# A nanobody against a DUF3108 domain-containing protein

One phenylalanine stands out in a loop of the target, a DUF3108 domain-containing protein from Flavobacteriaceae, and the starting binder, a 124-residue nanobody, gathers its side chains around that ring. All structures and binding outcomes here are computed, and none has been measured.

Target sequence: MKNTILTILFCGIFQMVTAQNYIPTIKNNTELHYICKLHGQTRTLTLTTKIAYDKLVFDLDTRGVKSSIVILPEALKNGTELSYNQGEFAPVLNLKPTETFFMISQSAYQDLLKNDKFIYNNTTYVLDKNEDKNGAVIDGKSIDALHVIAQIDETEMWIVKNPEYPLICKITKNPLGINWTLVKIVDK

Starting binder: QVQLQESGGGLVQAGGSLRLSCATSTHTLSDYSMAWFRQAPGKEREFVAVLYAGGDRTDYANSVKNRFTISRDNAKNTVYLQMNSLKPEDTAVYYCAAARKGKGGNSPLDDINWGQGTQVTVSS

This is the structural model for those sequences.
């Protein structure tokens, strides 16, 4: 009798843990917690998101310096360049109309779906057809993601399967020495 | 890791001028974005001015624009804040900050270094 109760609770706990198959989304005050590997040093970074007039804004605090990084609507839709600027001393950085931050553009994501590749920073990224390498684990939850590999270097990215906000939830082997892993998402 | 030491703070009458200095230990000051921040009692630390790595680009808080000028002297490894037309509201501890421009550009996350601060008091 107690063993049957324990089995039911055990299955219920497993279902709750494994039933969290969410595509991360961006809304006001979503916190994205990253572990960054920056030129041989490990740092944490928390991005707090805001959406204002179709701009996507990332608020961050880097070691006591607060700043906001703004993705313009044109870049969110059709950007072709990834900014590696993870904060500045100035309080607000408006990215170029071609630049995104911690994500690819919506059009690059559509190119990835349609053509198994996209171009970013003048580099072609190709879908890894080995599905064993797709996906990611964030805060104990499975996240549906596509693994892509740069053609001309060893850079690897994992792109969240969210057509509106295709986050780069993991980047590794970047020759610029700038890599990260999204480890926690907090909605508020 | 760069070391920073501020100097030149003090007491000055409203309308007066001061020049703050930030001596640095780096051999390549131009590789750093250099900034001034200030903190008044009971307030958060706030941005004042930045001189970006690699050139002469600057940016200023609106409250100090046209009154304050950030500059550097690479031969002396020193950054300056020229403060003119000082107001009582400029009273604060002023901090120098340095962040090295990362390989591939633009990550102050790697090395933000702070000075100890210098007090500026503007009397009415």
């Amino acid at each position: 009798m107690k063993n049957t109760i324990l089995t039911i609770l055990f299955c219920g706990i497993f279902q709750m843990v494994t039933a969290q198959n969410y595509i991360p989304t961006i809304k006001n005050n979503t916190e994205l917690h990253y572990i960054c590997k920056l030129h041989g040093q490990t740092r944490t970074l928390t991005l707090t998101t805001k959406i204002a007039y179709d701009k996507l804004v990332f608020d961050l605090d880097t070691r006591g310096v607060k700043s906001s990084i703004v993705i313009l609507p044109e870049a969110l839709k059709n950007g072709t360049e990834l900014s590696y600027n993870q904060g500045e001393f100035a309080p607000v950085l408006n990215l170029k109309p071609t630049e995104t931050f911690f994500m690819i553009s919506q059009s690059a994501y559509q190119d990835l779906l349609k053509n198994d590749k996209f171009i970013y920073n003048n580099t072609t990224y190709v879908l890894d057809k080995n599905e064993d390498k797709n996906g990611a684990v964030i805060d104990g939850k499975s996240i549906d993601a596509l693994h892509v590999i740069a053609q001309i270097d060893e850079t690897e990215m994992w792109i969240v399967k969210n057509p509106e906000y295709p986050l780069i939830c993991k980047i590794t082997k970047n020759p610029l020495g700038i890599n990260w892993t999204l480890v926690k998402i907090v909605d508020k | 890791q760069v070391q920073l030491q501020e100097s030149g703070g003090g007491l000055v009458q409203a309308g007066g001028s001061l020049r703050l200095s930030c001596a640095t230990s780096t051999h390549t000051l131009s590789d750093y974005s250099m900034a001034w921040f200030r903190q008044a009692p009971g307030k958060e630390r706030e941005f004042v001015a930045v001189l970006y790595a690699g050139g002469d680009r600057t940016d200023y808080a609106n409250s100090v624009k046209n009154r304050f000028t950030i500059s550097r002297d690479n031969a002396k490894n020193t950054v300056y804040l020229q403060m003119n037309s000082l107001k009582p509201e400029d009273t604060a501890v002023y901090y120098c900050a340095a962040a090295r421009k990362g390989k591939g550009g633009n990550s102050p996350l790697d090395d933000i270094n702070w000075g100890q601060g210098t007090q500026v008091t503007v009397s009415s």

Numbering runs sequentially along each chain and follows no antibody scheme. The phenylalanine is target F89, surrounded by binder S33, A35, F37, F47, V50, A97 and A99. Binder F37, I112 and W114 rest on target V65, and binder E44 forms a salt bridge with target K66. Every substitution is in the binder, and each trial starts from the baseline, the best design so far.

## The F89 loop and its surroundings

Trial 1. How does S33P/S107Q change affinity for the target?

Result: It is predicted to lower it. In the baseline, binder S33 lies against target F89 and binder S107 grazes target Q86. The variant has no reliable pose. Proline may distort the backbone beside the ring, but either substitution could be responsible.

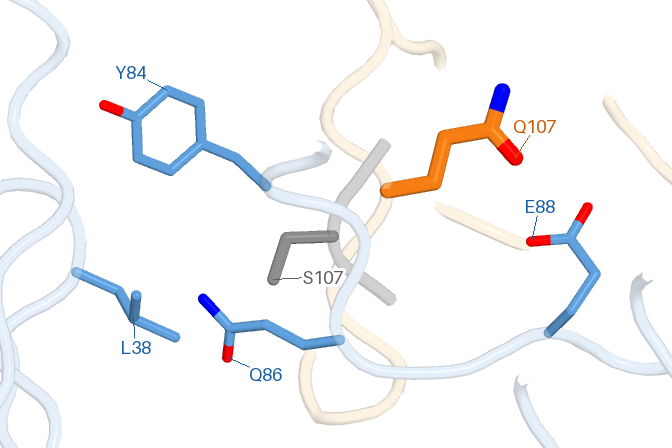
S107Q near target L38, Y84, Q86 and E88, with the old side chain gray, the new one orange and target residues blue. Here and below, any dashes link polar atoms that lie close in one sampled model; only those that persist from model to model count as bonds in the text.

Trial 2. Tighter or looser binding after Y52M/N106K?

Result: Looser, by prediction. Binder Y52 brushes target E88 and A90, while binder N106 leans on target N85. With both replaced by long, flexible side chains, the binder cannot be placed with confidence, and the cause stays open.

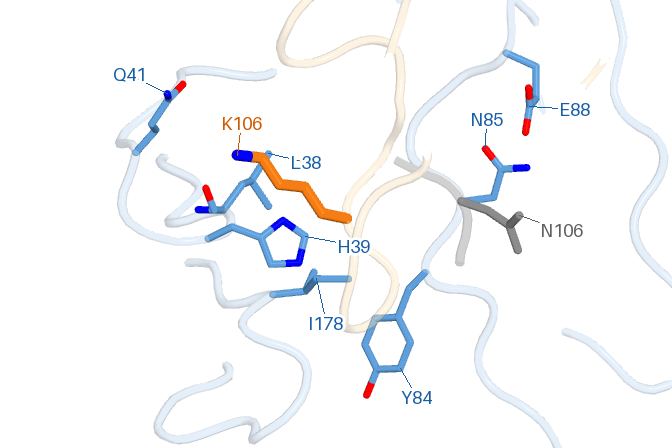
N106K laid onto the baseline pose, near target H39, Y84, N85 and E88.

Trial 3. Is K103L positive, negative or null for affinity?

Result: Negative, as modelled. Binder K103 only skims target H39 and I178, yet the leucine variant finds no dependable pose. Such faint contacts do not explain the loss.

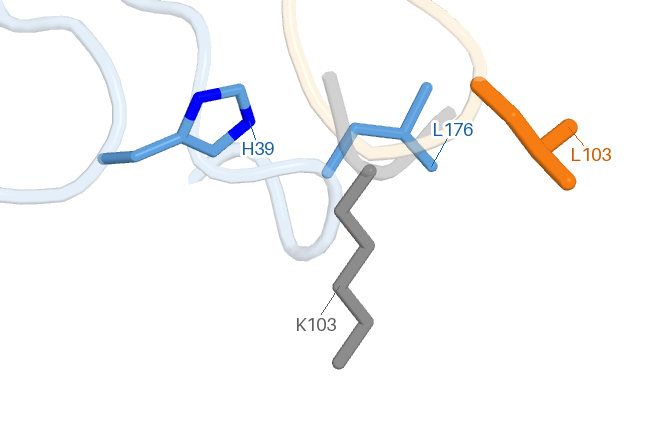
K103L laid onto the baseline pose, near target H39 and L176.

Trial 4. Following A97L, how does the binder compare with the baseline?

Result: It is predicted to bind far worse. Binder A97 puts its methyl group against target F89, and with leucine no convincing complex emerges. The larger side chain probably takes space that the ring needs.

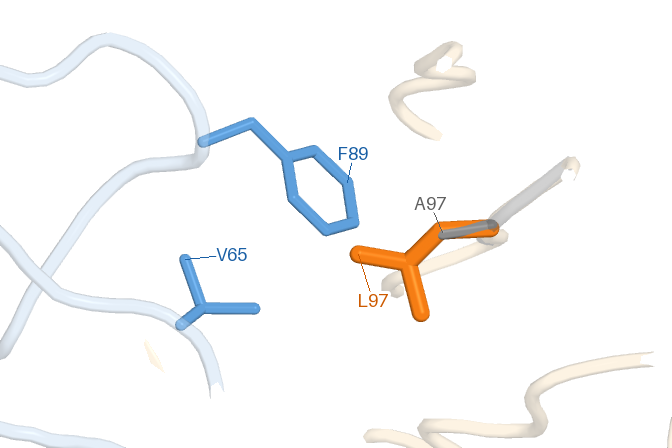
A97L laid onto the baseline pose, beside target V65 and F89.

## Along CDR3

Trial 5. Does K101R hurt binding?

Result: No, it is predicted to help, and it joins the baseline. Neither side chain holds a steady target contact in this comparison, but binder S107 gains a hydrogen bond to the backbone of target G87. The benefit may be indirect, through the shape of CDR3, the long third binding loop.

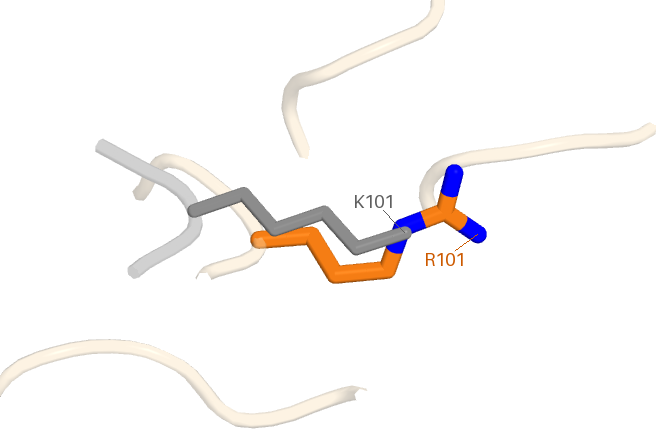
K101R, with no target residue close enough to be drawn.

Trial 6. How does A99Q/G102Y/S107I change affinity?

Result: Predicted affinity rises, and all three substitutions carry forward. Binder Q99 keeps alanine's contact with target F89, and binder Y102 reaches target H39, where glycine has no steady partner. Binder I107 trades serine's hydrogen bond for packing against target L38, Y84, F102 and I178. A backbone hydrogen bond also forms between binder N106 and target Y84. Covering that hydrophobic patch plausibly helps, though no single substitution can take the credit.

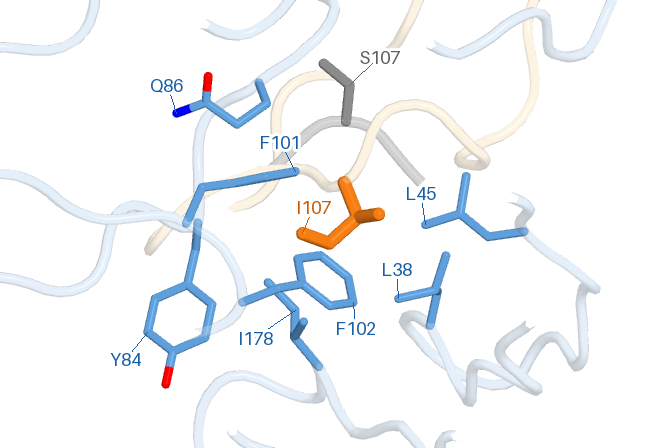
S107I, with the old binder laid onto the new pose, among target L38, Y84, F102 and I178.

## The cradle around F89 and the neighbouring strands

Trial 7. Tighter or looser after S33F?

Result: Looser, in the model. By now binder S33 both touches target F89 and hydrogen bonds to target E88. Phenylalanine contacts target G87 and F89 but has no hydroxyl for that bond. The baseline's salt bridge from binder R101 to target E88 also goes, as does the contact of binder I112 with target V65. A bulky ring seems a poor exchange for these interactions.

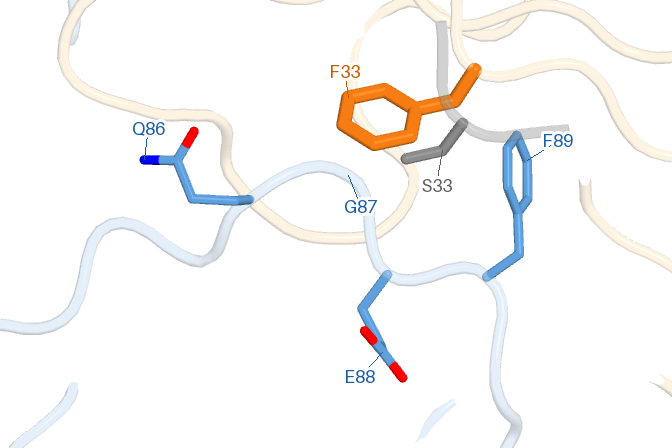
S33F beside target Q86, G87, E88 and F89.

Trial 8. Is S33T/Q99I/D110L positive, negative or null for affinity?

Result: Negative, by prediction. Binder T33 keeps the hydrogen bond to target E88, but positions 33 and 99 both let go of target F89, and binder I107 leaves target Y84. Where binder D110 merely grazes target R63, leucine meets target L38 and L45 and makes a backbone hydrogen bond to R43. Binder L109 also gains target V65. The losses apparently outweigh the gains, which leaves each substitution's own effect unknown.

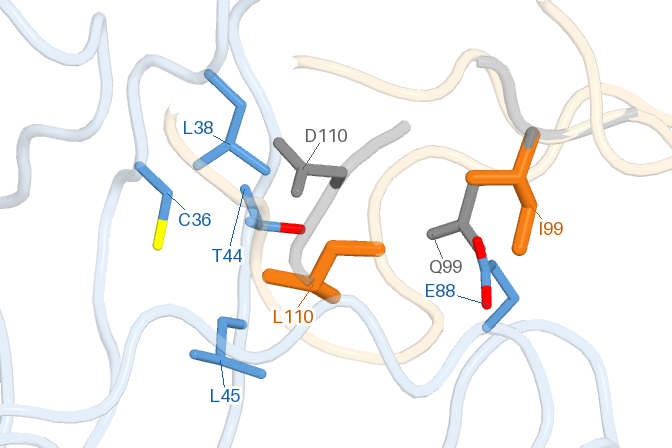
D110L and Q99I, with the old binder laid onto the new pose, near target C36, L38, L45 and E88.

Trial 9. Following A35V/Y52F, how does the binder compare with the baseline?

Result: Its computed binding is far worse. In the baseline, binder A35 touches target F89 and binder Y52 rests on target E88. The variant has no trustworthy pose. Valine may crowd the ring, or the tyrosine hydroxyl may be missed, and this pair cannot separate the two.

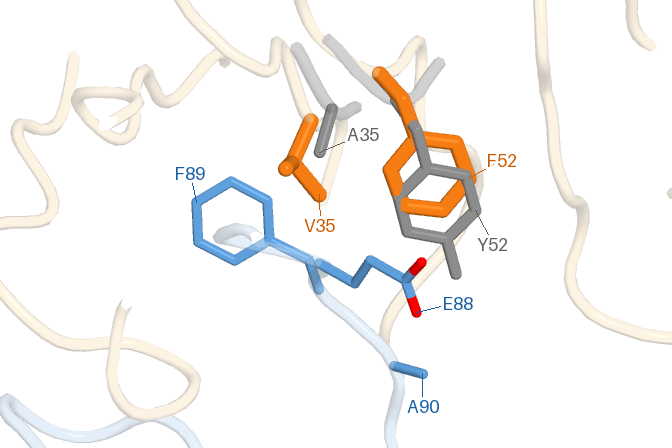
Y52F and A35V beside target E88, F89 and A90.

Trial 10. Does Y52Q/Q99W hurt binding?

Result: Yes, predicted binding suffers badly. Binder Y52 and Q99 lie against target E88 and F89 respectively, and the variant's placement is uncertain. Tryptophan may be too large where alanine and glutamine fit, although losing the tyrosine could matter too.

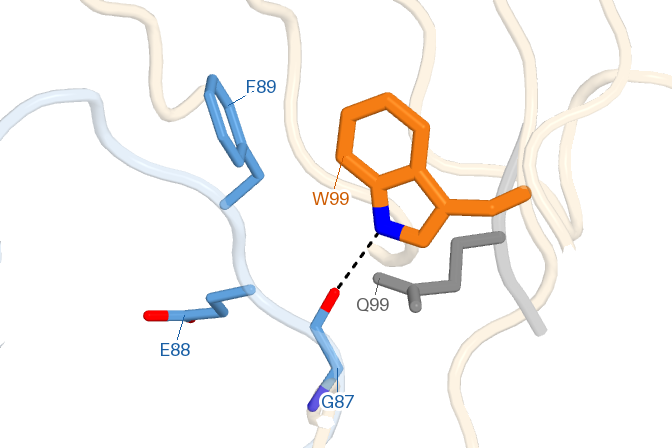
Q99W beside target G87, E88 and F89.

Trial 11. How does M34Y change affinity?

Result: Predicted affinity stays about the same, so the baseline keeps methionine. Either residue only brushes target F89, suggesting that this side chain faces away from the interface. Binder L109 picks up target L60 and V65 without evident benefit.

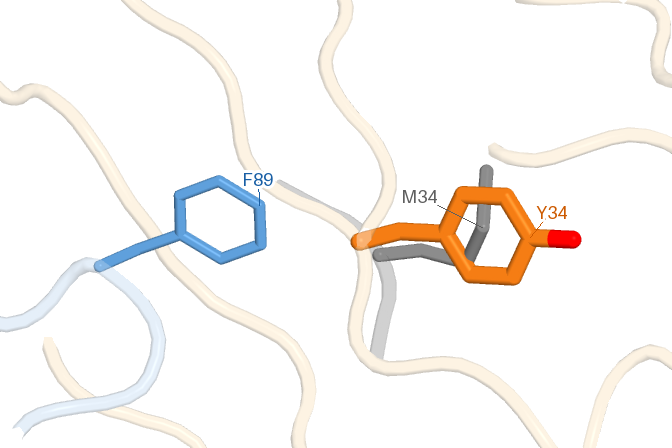
M34Y near target F89.

## CDR3 against the target's strands

Trial 12. Tighter or looser after L109N/D110L?

Result: Much tighter, by prediction, and the pair enters the baseline. Binder L109 gives up target L38 and T62. Asparagine there instead touches target V65 and hydrogen bonds to S67 and the backbone of F89. Binder L110, replacing a barely engaged aspartate, settles against target C36, L38, R43, L45 and T62, with a backbone hydrogen bond to R43. Binder P108 gains target I69, while binder I107 loses target Y84.

In effect, the leucine moves one place along, and an amide finds polar partners beside it. D110L also appears in the losing trial 8, so its value may depend on the substitutions that accompany it.

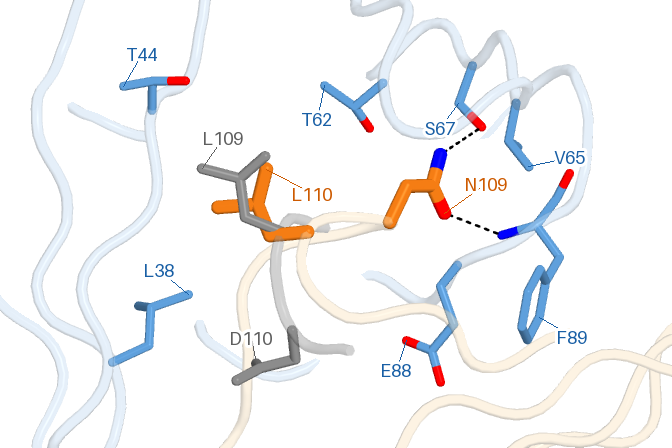
D110L and L109N among target L38, T62, V65, S67 and F89.

Trial 13. Is L110G/D111V positive, negative or null for affinity?

Result: Strongly negative, as modelled. Glycine loses all of leucine's packing and makes just a backbone hydrogen bond to target R63. Valine cannot replace the salt bridge from binder D111 to target R43, and only skims target Q41, R43 and R63. Binder I107, P108 and N109 each shed packing too, despite a new hydrogen bond from binder N106 to target E88. Together, L110 and D111 appear to hold this stretch down.

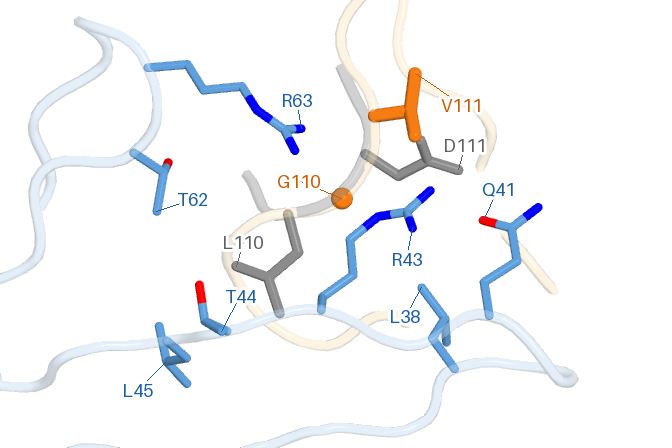
L110G and D111V near target L38, R43, L45, T62 and R63.

Trial 14. Following Y52K/N106E/N109G, how does the binder compare with the baseline?

Result: It is expected to bind far worse. The pose shifts, and binder position 52 moves from target G87 to E88. Binder E106 lacks asparagine's backbone hydrogen bonds to target Y84 and Q86, and binder G109 lacks the bonds to target S67 and F89. Binder G105 releases target H39, and binder I107 leaves target L38 and F102. New contacts, including hydrogen bonds from binder R101 to target N85 and G87, do not compensate. The asparagines may help align the loop, but neither is tested alone.

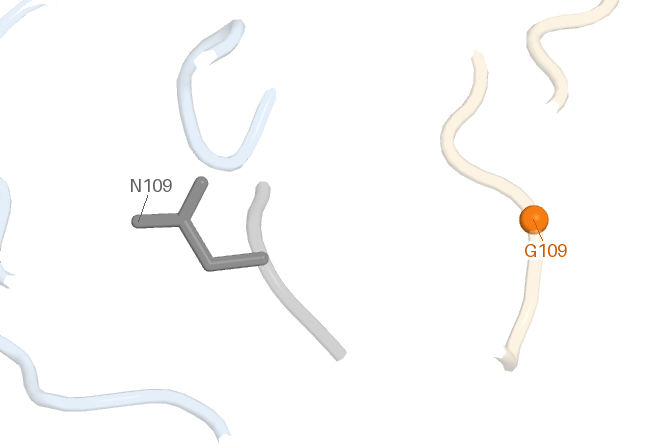
N109G, with the old binder laid onto the new pose and no target residue close enough to be drawn.

Trial 15. Does I107R hurt binding?

Result: Yes, predicted binding falls sharply. Binder I107 nestles among target C36, L38, F102 and I178, and the arginine variant has no reliable pose. This nonpolar patch probably cannot accommodate a long, charged side chain.

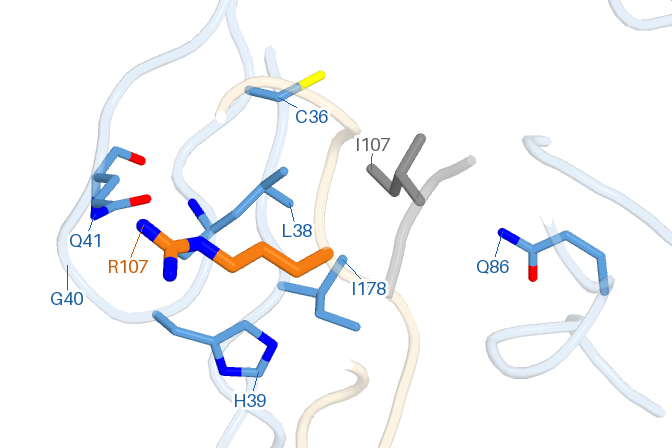
I107R laid onto the baseline pose, near target C36, L38, H39 and I178.

## The whole interface

The best design comes from trial 12. It carries A99Q/K101R/G102Y/S107I/L109N/D110L and is predicted to bind far better than the start, with a confidently modelled interface.

Final binder: QVQLQESGGGLVQAGGSLRLSCATSTHTLSDYSMAWFRQAPGKEREFVAVLYAGGDRTDYANSVKNRFTISRDNAKNTVYLQMNSLKPEDTAVYYCAAQRRYKGGNIPNLDINWGQGTQVTVSS

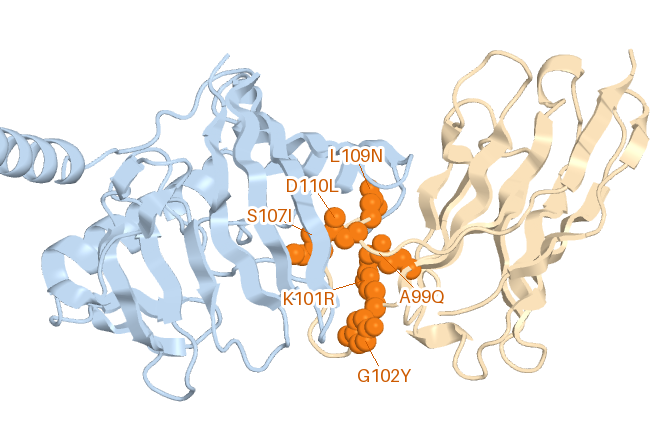
The final complex, with the target pale blue, the binder pale orange and side chains that differ from the start as orange spheres.

What does this target want? Around target F89, the predictions favor small binder residues at 33, 35 and 97, alongside the unvaried F37, F47 and V50. Binder Q99 also touches the ring, while the hydroxyl of S33 and the positive charge of R101 engage target E88.

Against the strands, they favor hydrophobic binder side chains at 107 and 110, accompanied by a hydrogen-bonding amide at 109 and an acid at 111 for target R43. Binder N106 supplies backbone hydrogen bonds, and binder Y102 covers target H39. Several of these preferences rest on combined substitutions.

The clearest things to avoid are bulk at binder 33 or 97, arginine at 107 and, for unclear reasons, leucine at 103. More tentatively, the predictions favor keeping Y52 and avoiding glycine at 109 or 110.